Researcher: The target is a VRR-NUC domain-containing protein from Candidatus Scalindua sp.

Target sequence: MKVEKNKLILSEAEIQHQIMEYLALIPKVVPKFWRQNTGAMKIEDRFIKFGETGTSDILGYMNDGKILAIEVKRPGENPTPEQLKFLRGIHKANGIAIIARRIEDVNMRLKMAGYLK

Starting minibinder: QNEPAHTPEEIAFYATVMIGLIDTRPGVSDASVERQIDKVADLAMKSDGEFTDADSAAFREALRAIVKKVR

This is the structural model for those sequences.
């Protein structure tokens, strides 16, 4: 956590954590969710890739079986083309694809989709 | 303007996915929201090579409709 000019500035990981805590409060709407790890690791002279490029930070499923994908961004940051492609694929498959910079963004999208009042 | 390459339904889902990139809090000015819509539309066009000028216009209107609904 960083403090700048008497303000708390959240990292992407801290925003992810807040969203995870929020989802834990609505298990009747989102029965299951988890943090998805993706990336590459250099071992000796090789790169070991794990996970699919563009996979969202948080995955889960809704109470009706639709896949949930949440891509988390700090204010002023945008998804990569790969991240957008993944989210569009989720939505095209009748899943719930969300880009969020704060909890309120997730809540807004779940209301728009009819899962919350 | 170019003819649309996407259906209205496809444009609506692009807007639904990408609305999270727009700050719609009550304290944000209308001018700021419009600038954000412009940036998001540009991002959508760069990420989809089939996005025509007509698609972009429809996408901007779809975003404006969501903003009006959530504010």
């Amino acid at each position: 956590m960083k403090v700048e000019k008497n303000k708390l500035i959240l990292s992407e990981a801290e925003i992810q954590h807040q969203i995870m805590e929020y989802l834990a409060l609505i298990p009747k709407v989102v029965p299951k969710f988890w943090r998805q790890n993706t990336g590459a690791m250099k071992i000796e002279d090789r790169f070991i890739k794990f996970g699919e490029t563009g996979t969202s930070d948080i995955l889960g499923y809704m109470n009706d079986g639709k896949i949930l994908a949440i891509e988390v961004k700090r204010p002023g940051e945008n998804p990569t083309p790969e991240q957008l492609k993944f989210l569009r694929g989720i939505h095209k498959a009748n899943g719930i694809a969300i880009i969020a910079r704060r909890i309120e963004d997730v809540n807004m999208r779940l209301k728009m989709a009819g899962y919350l009042k | 303007q170019n003819e649309p390459a996407h259906t209205p339904e496809e444009i609506a889902f692009y807007a639904t996915v990408m609305i999270g990139l727009i700050d719609t809090r009550p304290g944000v000015s209308d001018a700021s929201v419009e600038r954000q819509i412009d940036k998001v539309a540009d991002l959508a066009m760069k990420s989809d090579g089939e996005f025509t000028d007509a698609d972009s216009a429809a996408f901007r209107e779809a975003l404006r409709a969501i903003v009006k609904k959530v504010r």

Modeller: All structures and outcomes here are computed predictions, not measurements, and real binding may differ.

Researcher: Predict the consequence for target engagement of valine in place of the binder's Thr24.

Modeller: Probably little change, so the starting design remains the parent sequence. Neither residue keeps a steady contact with the target from this loop, which may be why trading a hydroxyl for a methyl matters so little.

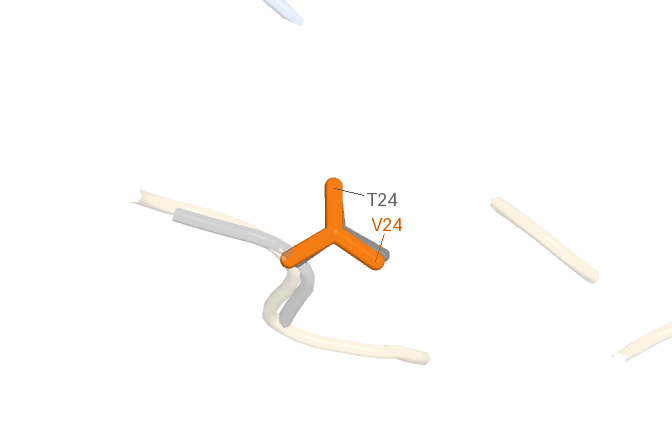
Valine in place of Thr24, with the old side chain gray and the new one orange; target residues, blue in close-ups, are too distant to appear here. Each close-up shows one of several predicted models, with close polar atoms joined by dashes; the text follows the consensus of the predictions, so the two can differ.

Researcher: How would methionine in place of Ile66 change the binder's engagement?

Modeller: It is predicted to weaken, so Ile66 stays. Both side chains reach from helix 3 to target Met112, but binder Ile66's replacement also costs binder Val17 its contact with target Leu87. A compact, branched residue may seat the binder better than flexible methionine.

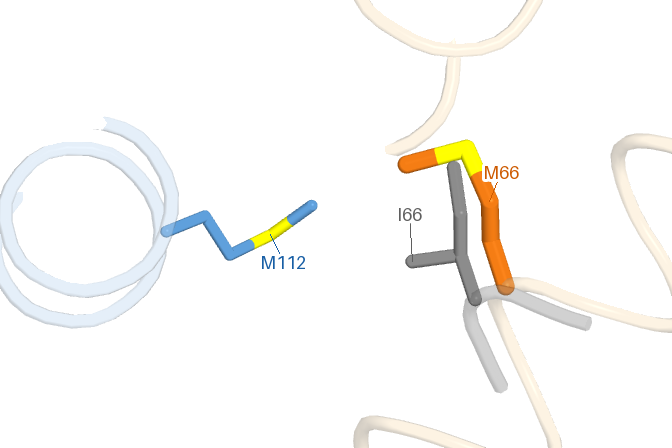
Methionine in place of Ile66, beside target Met112.

Researcher: How does affinity change with aspartate in place of Leu21 and tryptophan in place of Ile66?

Modeller: Predicted affinity drops sharply, and no reliable bound arrangement emerges. In the parent sequence, Leu21 on helix 1 rests against target Pro79 and Ile99, while its backbone hydrogen-bonds to target Arg101. A charge plausibly suits that nonpolar patch poorly, though this round cannot separate the replacements.

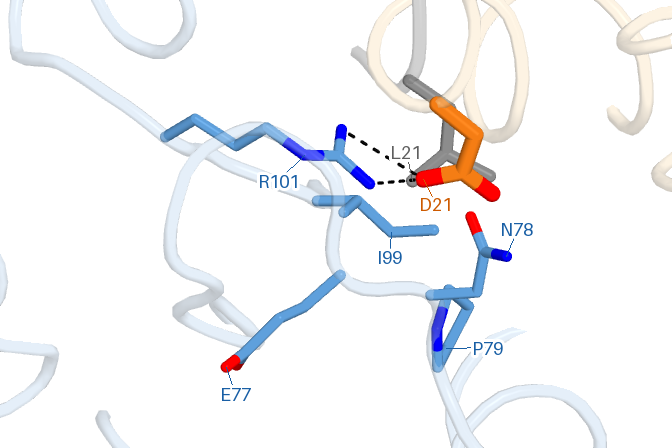
Aspartate in place of Leu21, near target Pro79, Ile99 and Arg101.

Researcher: If we put only tryptophan in place of Ile66, do we lose affinity?

Modeller: Yes, predicted affinity falls. The indole reaches target Met108 as well as Met112, but binder Ile19 loses target Met108 and binder Val17 loses target His91. The bulky ring seems to displace existing packing.

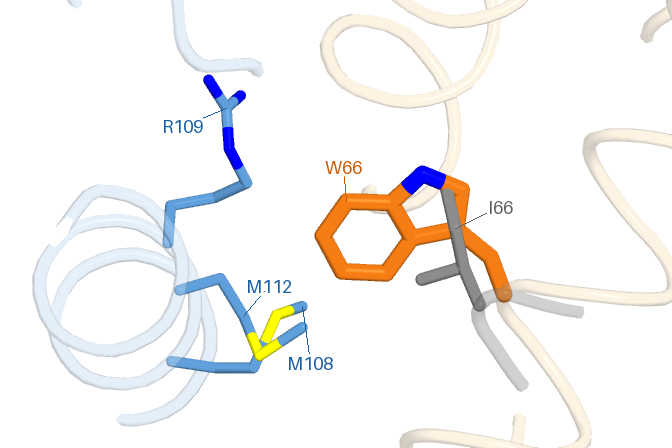
Tryptophan in place of Ile66, with target Met108, Arg109 and Met112.

Researcher: Determine whether binding rises with methionine in place of Val17.

Modeller: No, computed binding stays about flat, and Val17 is retained. From helix 1, valine touches target Leu87, His91 and Ile99. Methionine keeps Leu87 and exchanges the others for target Ala97, apparently an even trade.

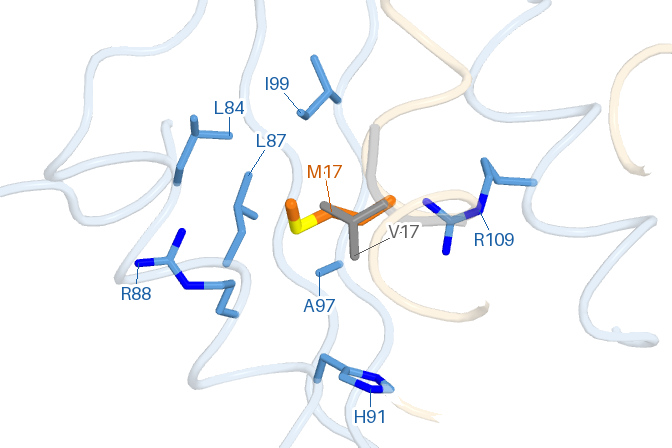
Methionine in place of Val17, among target Leu87, His91, Ala97 and Ile99.

Researcher: Predict what happens to engagement with histidine in place of Phe13 and aspartate in place of Ile22.

Modeller: Weaker engagement is expected. On helix 1, histidine preserves the contact with target His91. In the loop, where isoleucine has no steady partner, Asp22 forms a salt bridge with target Arg101 and hydrogen bonds with target Gly76 and Arg102. However, binder Leu21 comes away from target Pro79 and Ile99, so the polar gains may not repay the lost hydrophobic packing.

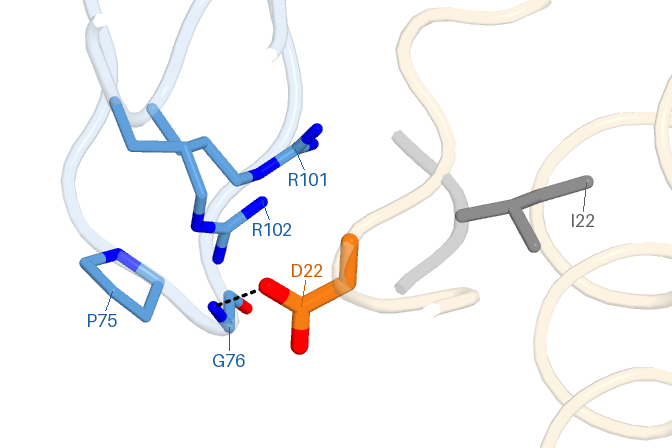
Aspartate in place of Ile22, with target Pro75, Gly76, Arg101 and Arg102.

Researcher: How would isoleucine in place of both Val17 and Val33 change engagement?

Modeller: Modelled engagement strengthens, and both replacements enter the parent sequence. Ile17 keeps valine's contacts with target Leu87, His91 and Ile99 and adds target Arg88. Position 33, on helix 2, has no lasting target contact before or after. A slightly longer, still branched side chain may fill the site at 17 better, but neither replacement is tested alone.

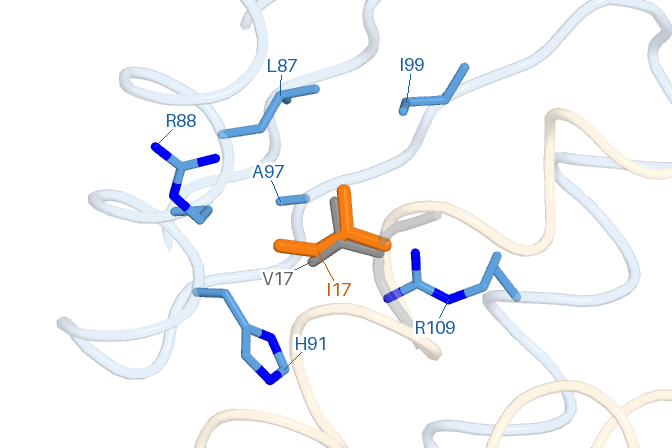
Isoleucine in place of Val17, among target Leu87, Arg88, His91 and Ile99.

Researcher: How does affinity respond to serine in place of Ile17 and arginine in place of Leu21?

Modeller: It is predicted to fall steeply, and the binder cannot be placed with confidence. Both original side chains lie against target Ile99 and its neighbours. A small polar residue and a long charged one probably remove the hydrophobic centre of the interface.

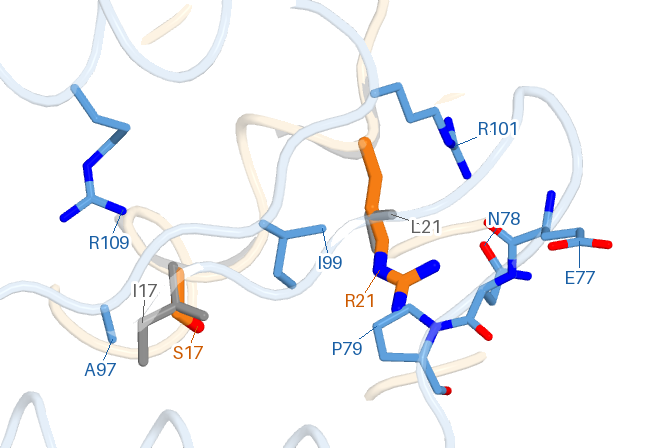
Serine in place of Ile17 and arginine in place of Leu21, laid onto the parent's pose near target Pro79, Ala97, Ile99 and Arg101.

Researcher: With histidine in place of Phe13 and glutamine in place of Arg25, do we lose affinity?

Modeller: Yes, predicted affinity falls a long way, with no dependable complex to inspect. In the parent sequence, Phe13 meets target His91, and the loop's Arg25 lies against target Arg102 despite their like charges. Removing that repulsion might seem helpful, and the contacts leave the loss unexplained.

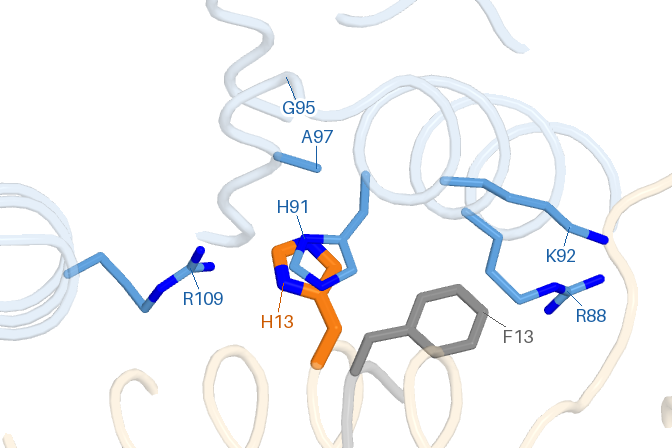
Histidine in place of Phe13, laid onto the parent's pose near target Arg88, His91 and Lys92.

Researcher: Determine whether binding rises with methionine in place of Leu43 and leucine in place of Val70.

Modeller: No, computed binding falls greatly. On helix 2, Met43 keeps target Asn78 and Leu84 and adds Pro79. On helix 3, Leu70 touches target Met108 just as valine does. These contacts do not account for the drop.

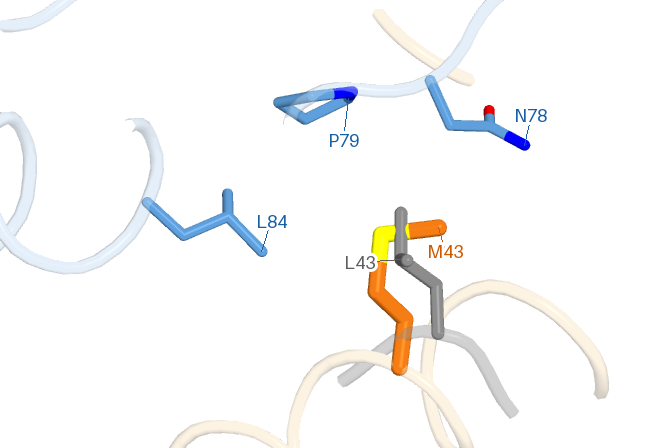
Methionine in place of Leu43, with target Asn78, Pro79 and Leu84.

Researcher: Predict the consequence of aspartate in place of Thr16.

Modeller: Much weaker engagement is expected. This helix 1 position keeps its backbone hydrogen bond to target Arg109 but no longer nestles against that residue. An acid near arginine looks attractive, yet no salt bridge appears. Losing threonine's methyl and partly burying a charge may both be costly.

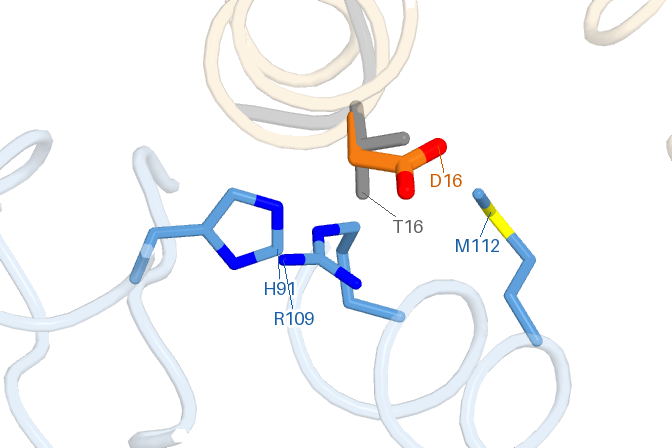
Aspartate in place of Thr16, with target His91, Arg109 and Met112.

Researcher: How would tryptophan in place of Tyr14 and glutamine in place of Leu43 change engagement?

Modeller: It weakens severely in the prediction. Trp14, on helix 1, still leans on target Arg88. Gln43 hydrogen-bonds to target Asn78 and the Pro79 backbone but gives up target Leu84. Binder Met18 also loses Leu84, and binder Ile17 loses target Arg88 and His91. Again, new hydrogen bonds appear not to make up for lost packing.

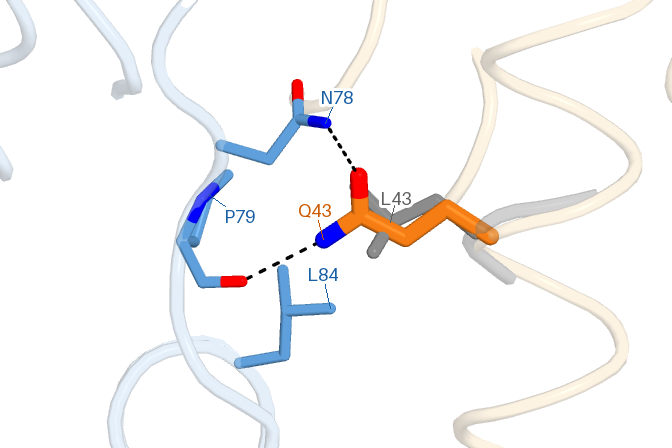
Glutamine in place of Leu43, with target Asn78, Pro79 and Leu84.

Researcher: How does affinity change with alanine in place of Leu21 and tyrosine in place of Ile66?

Modeller: Modelled affinity is far lower. Alanine loses leucine's hold on target Pro79 and Ile99 and only grazes target Asn78 and Arg101. Tyr66 keeps target Met112, while binder Ile17 loses target Leu87 and Arg88. A gap at 21 and extra bulk at 66 could both contribute.

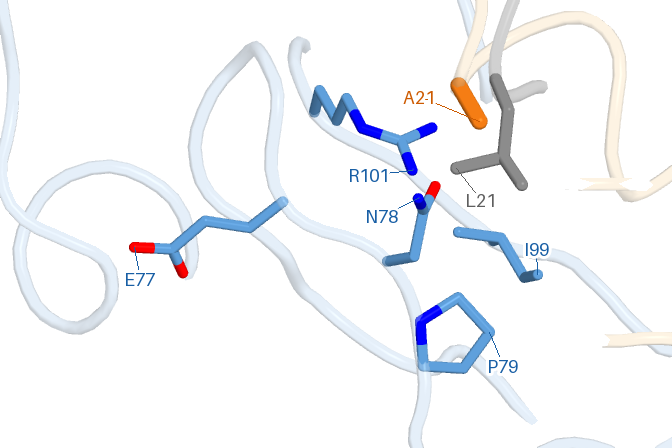
Alanine in place of Leu21, near target Asn78, Pro79, Ile99 and Arg101.

Researcher: If we put aspartate in place of Tyr14 and phenylalanine in place of Gly20, do we lose affinity?

Modeller: Yes, a large loss is predicted, and the binding geometry becomes uncertain. Gly20, on helix 1, just brushes target Ile99, Arg101 and Asp105, so a phenyl ring may not fit. Aspartate also removes the aromatic ring lying against target Arg88.

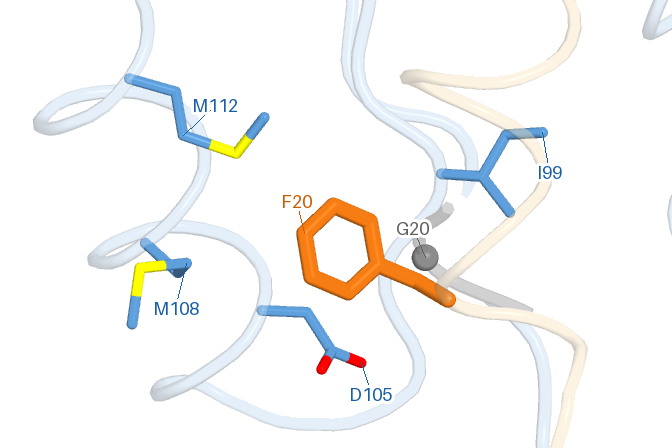
Phenylalanine in place of Gly20, near target Ile99, Asp105, Met108 and Met112.

Researcher: Determine whether binding rises with tyrosine in place of Ser47.

Modeller: Yes, predicted binding rises, and Tyr47 joins the parent sequence. Serine, on helix 2, touches only target Pro81. Tyrosine spreads across target Thr80, Pro81 and Leu84 and hydrogen-bonds to the backbone of target Pro79. A ring tipped with a hydroxyl seems suited to this mix of nonpolar surface and exposed backbone. Elsewhere, binder Tyr14 gains a hydrogen bond to target Arg88, though binder Leu43 releases target Leu84.

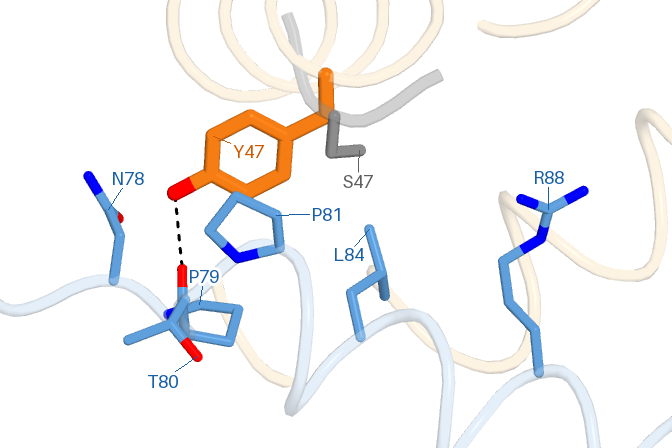
Tyrosine in place of Ser47, with target Pro79, Thr80, Pro81 and Leu84.

Researcher: Predict the effect on engagement of aspartate in place of both Phe13 and Arg35.

Modeller: Stronger engagement is expected, and both replacements are carried forward. Phe13 lies against target His91 and Lys92, whereas Asp13 drops Lys92, keeps His91 and hydrogen-bonds to it. Position 35, on helix 2, has no steady target partner either way. The new bond may help, as may a more negative binder facing an arginine-rich site, but their shares are unknown.

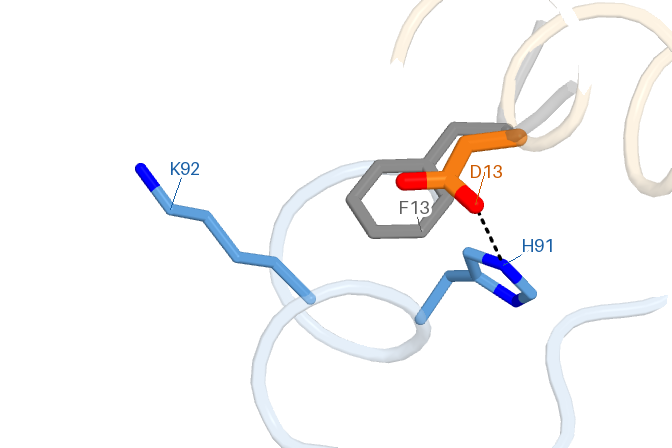
Aspartate in place of Phe13, beside target His91 and Lys92.

Researcher: How would valine in place of Met18 and glutamine in place of Leu43 change engagement?

Modeller: Computed engagement weakens greatly, so neither is kept. From helix 1, the shorter valine scarcely reaches target Leu84, which methionine covers, while Gln43 retains target Asn78. Binder Tyr14 loses its hydrogen bond to target Arg88, and binder Ile17 loses target Ile99. Less hydrophobic bulk here may loosen the surrounding interface.

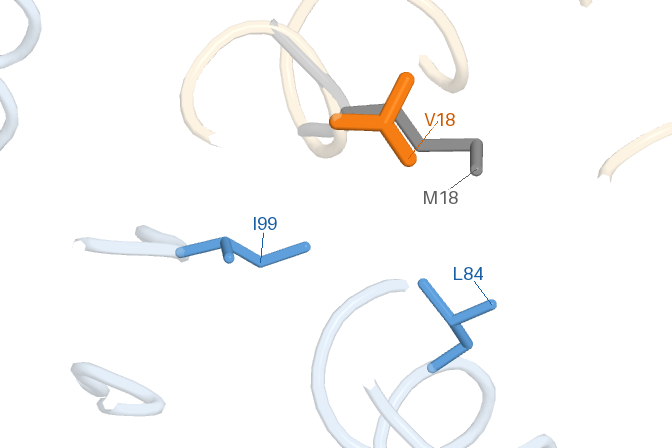
Valine in place of Met18, near target Leu84 and Ile99.

Researcher: Which design is best overall?

Modeller: The one carrying Asp13, Ile17, Ile33, Asp35 and Tyr47. It is predicted to bind far better than the start, with a confidently modelled interface.

Final sequence: QNEPAHTPEEIADYATIMIGLIDTRPGVSDASIEDQIDKVADLAMKYDGEFTDADSAAFREALRAIVKKVR

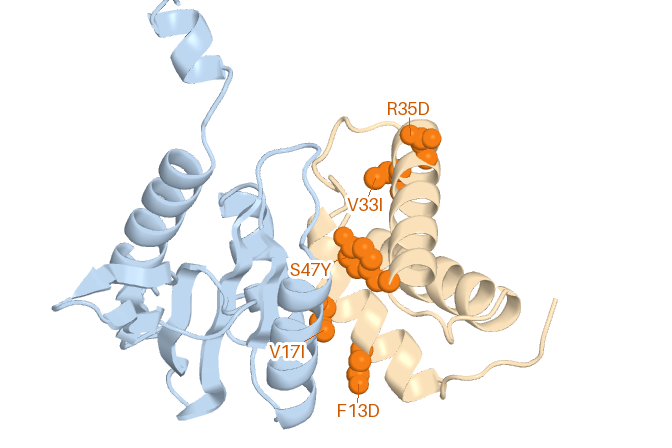
The final complex, with the target pale blue, the binder pale orange and side chains differing from the start as orange spheres.

Researcher: What does this target want from a binder?

Modeller: The predictions favor a hydrophobic centre on binder helix 1: branched Ile17 against target Leu87, Arg88, His91 and Ile99, long Met18 reaching target Leu84, and Leu21 covering target Pro79 and Ile99. Binder Ile19, Ile66 and Val70 extend this aliphatic surface over target Met108 and Met112.

Around it, they favor residues that both pack and hydrogen-bond: Tyr47 at the target's Pro79 to Pro81 stretch, Tyr14 at target Arg88, Thr16 at target Arg109 and Asp13 at target His91. Tyr47 is the only gain shown by a lone replacement.

They disfavor aspartate at binder position 16 and methionine or tryptophan at 66. Less certainly, since the evidence comes from paired replacements, they argue against small or charged residues at 21, serine at 17, shortening Met18, bulk at 20, histidine at 13 and replacing Leu43. Polar contacts look worthwhile only when the central hydrophobic packing survives.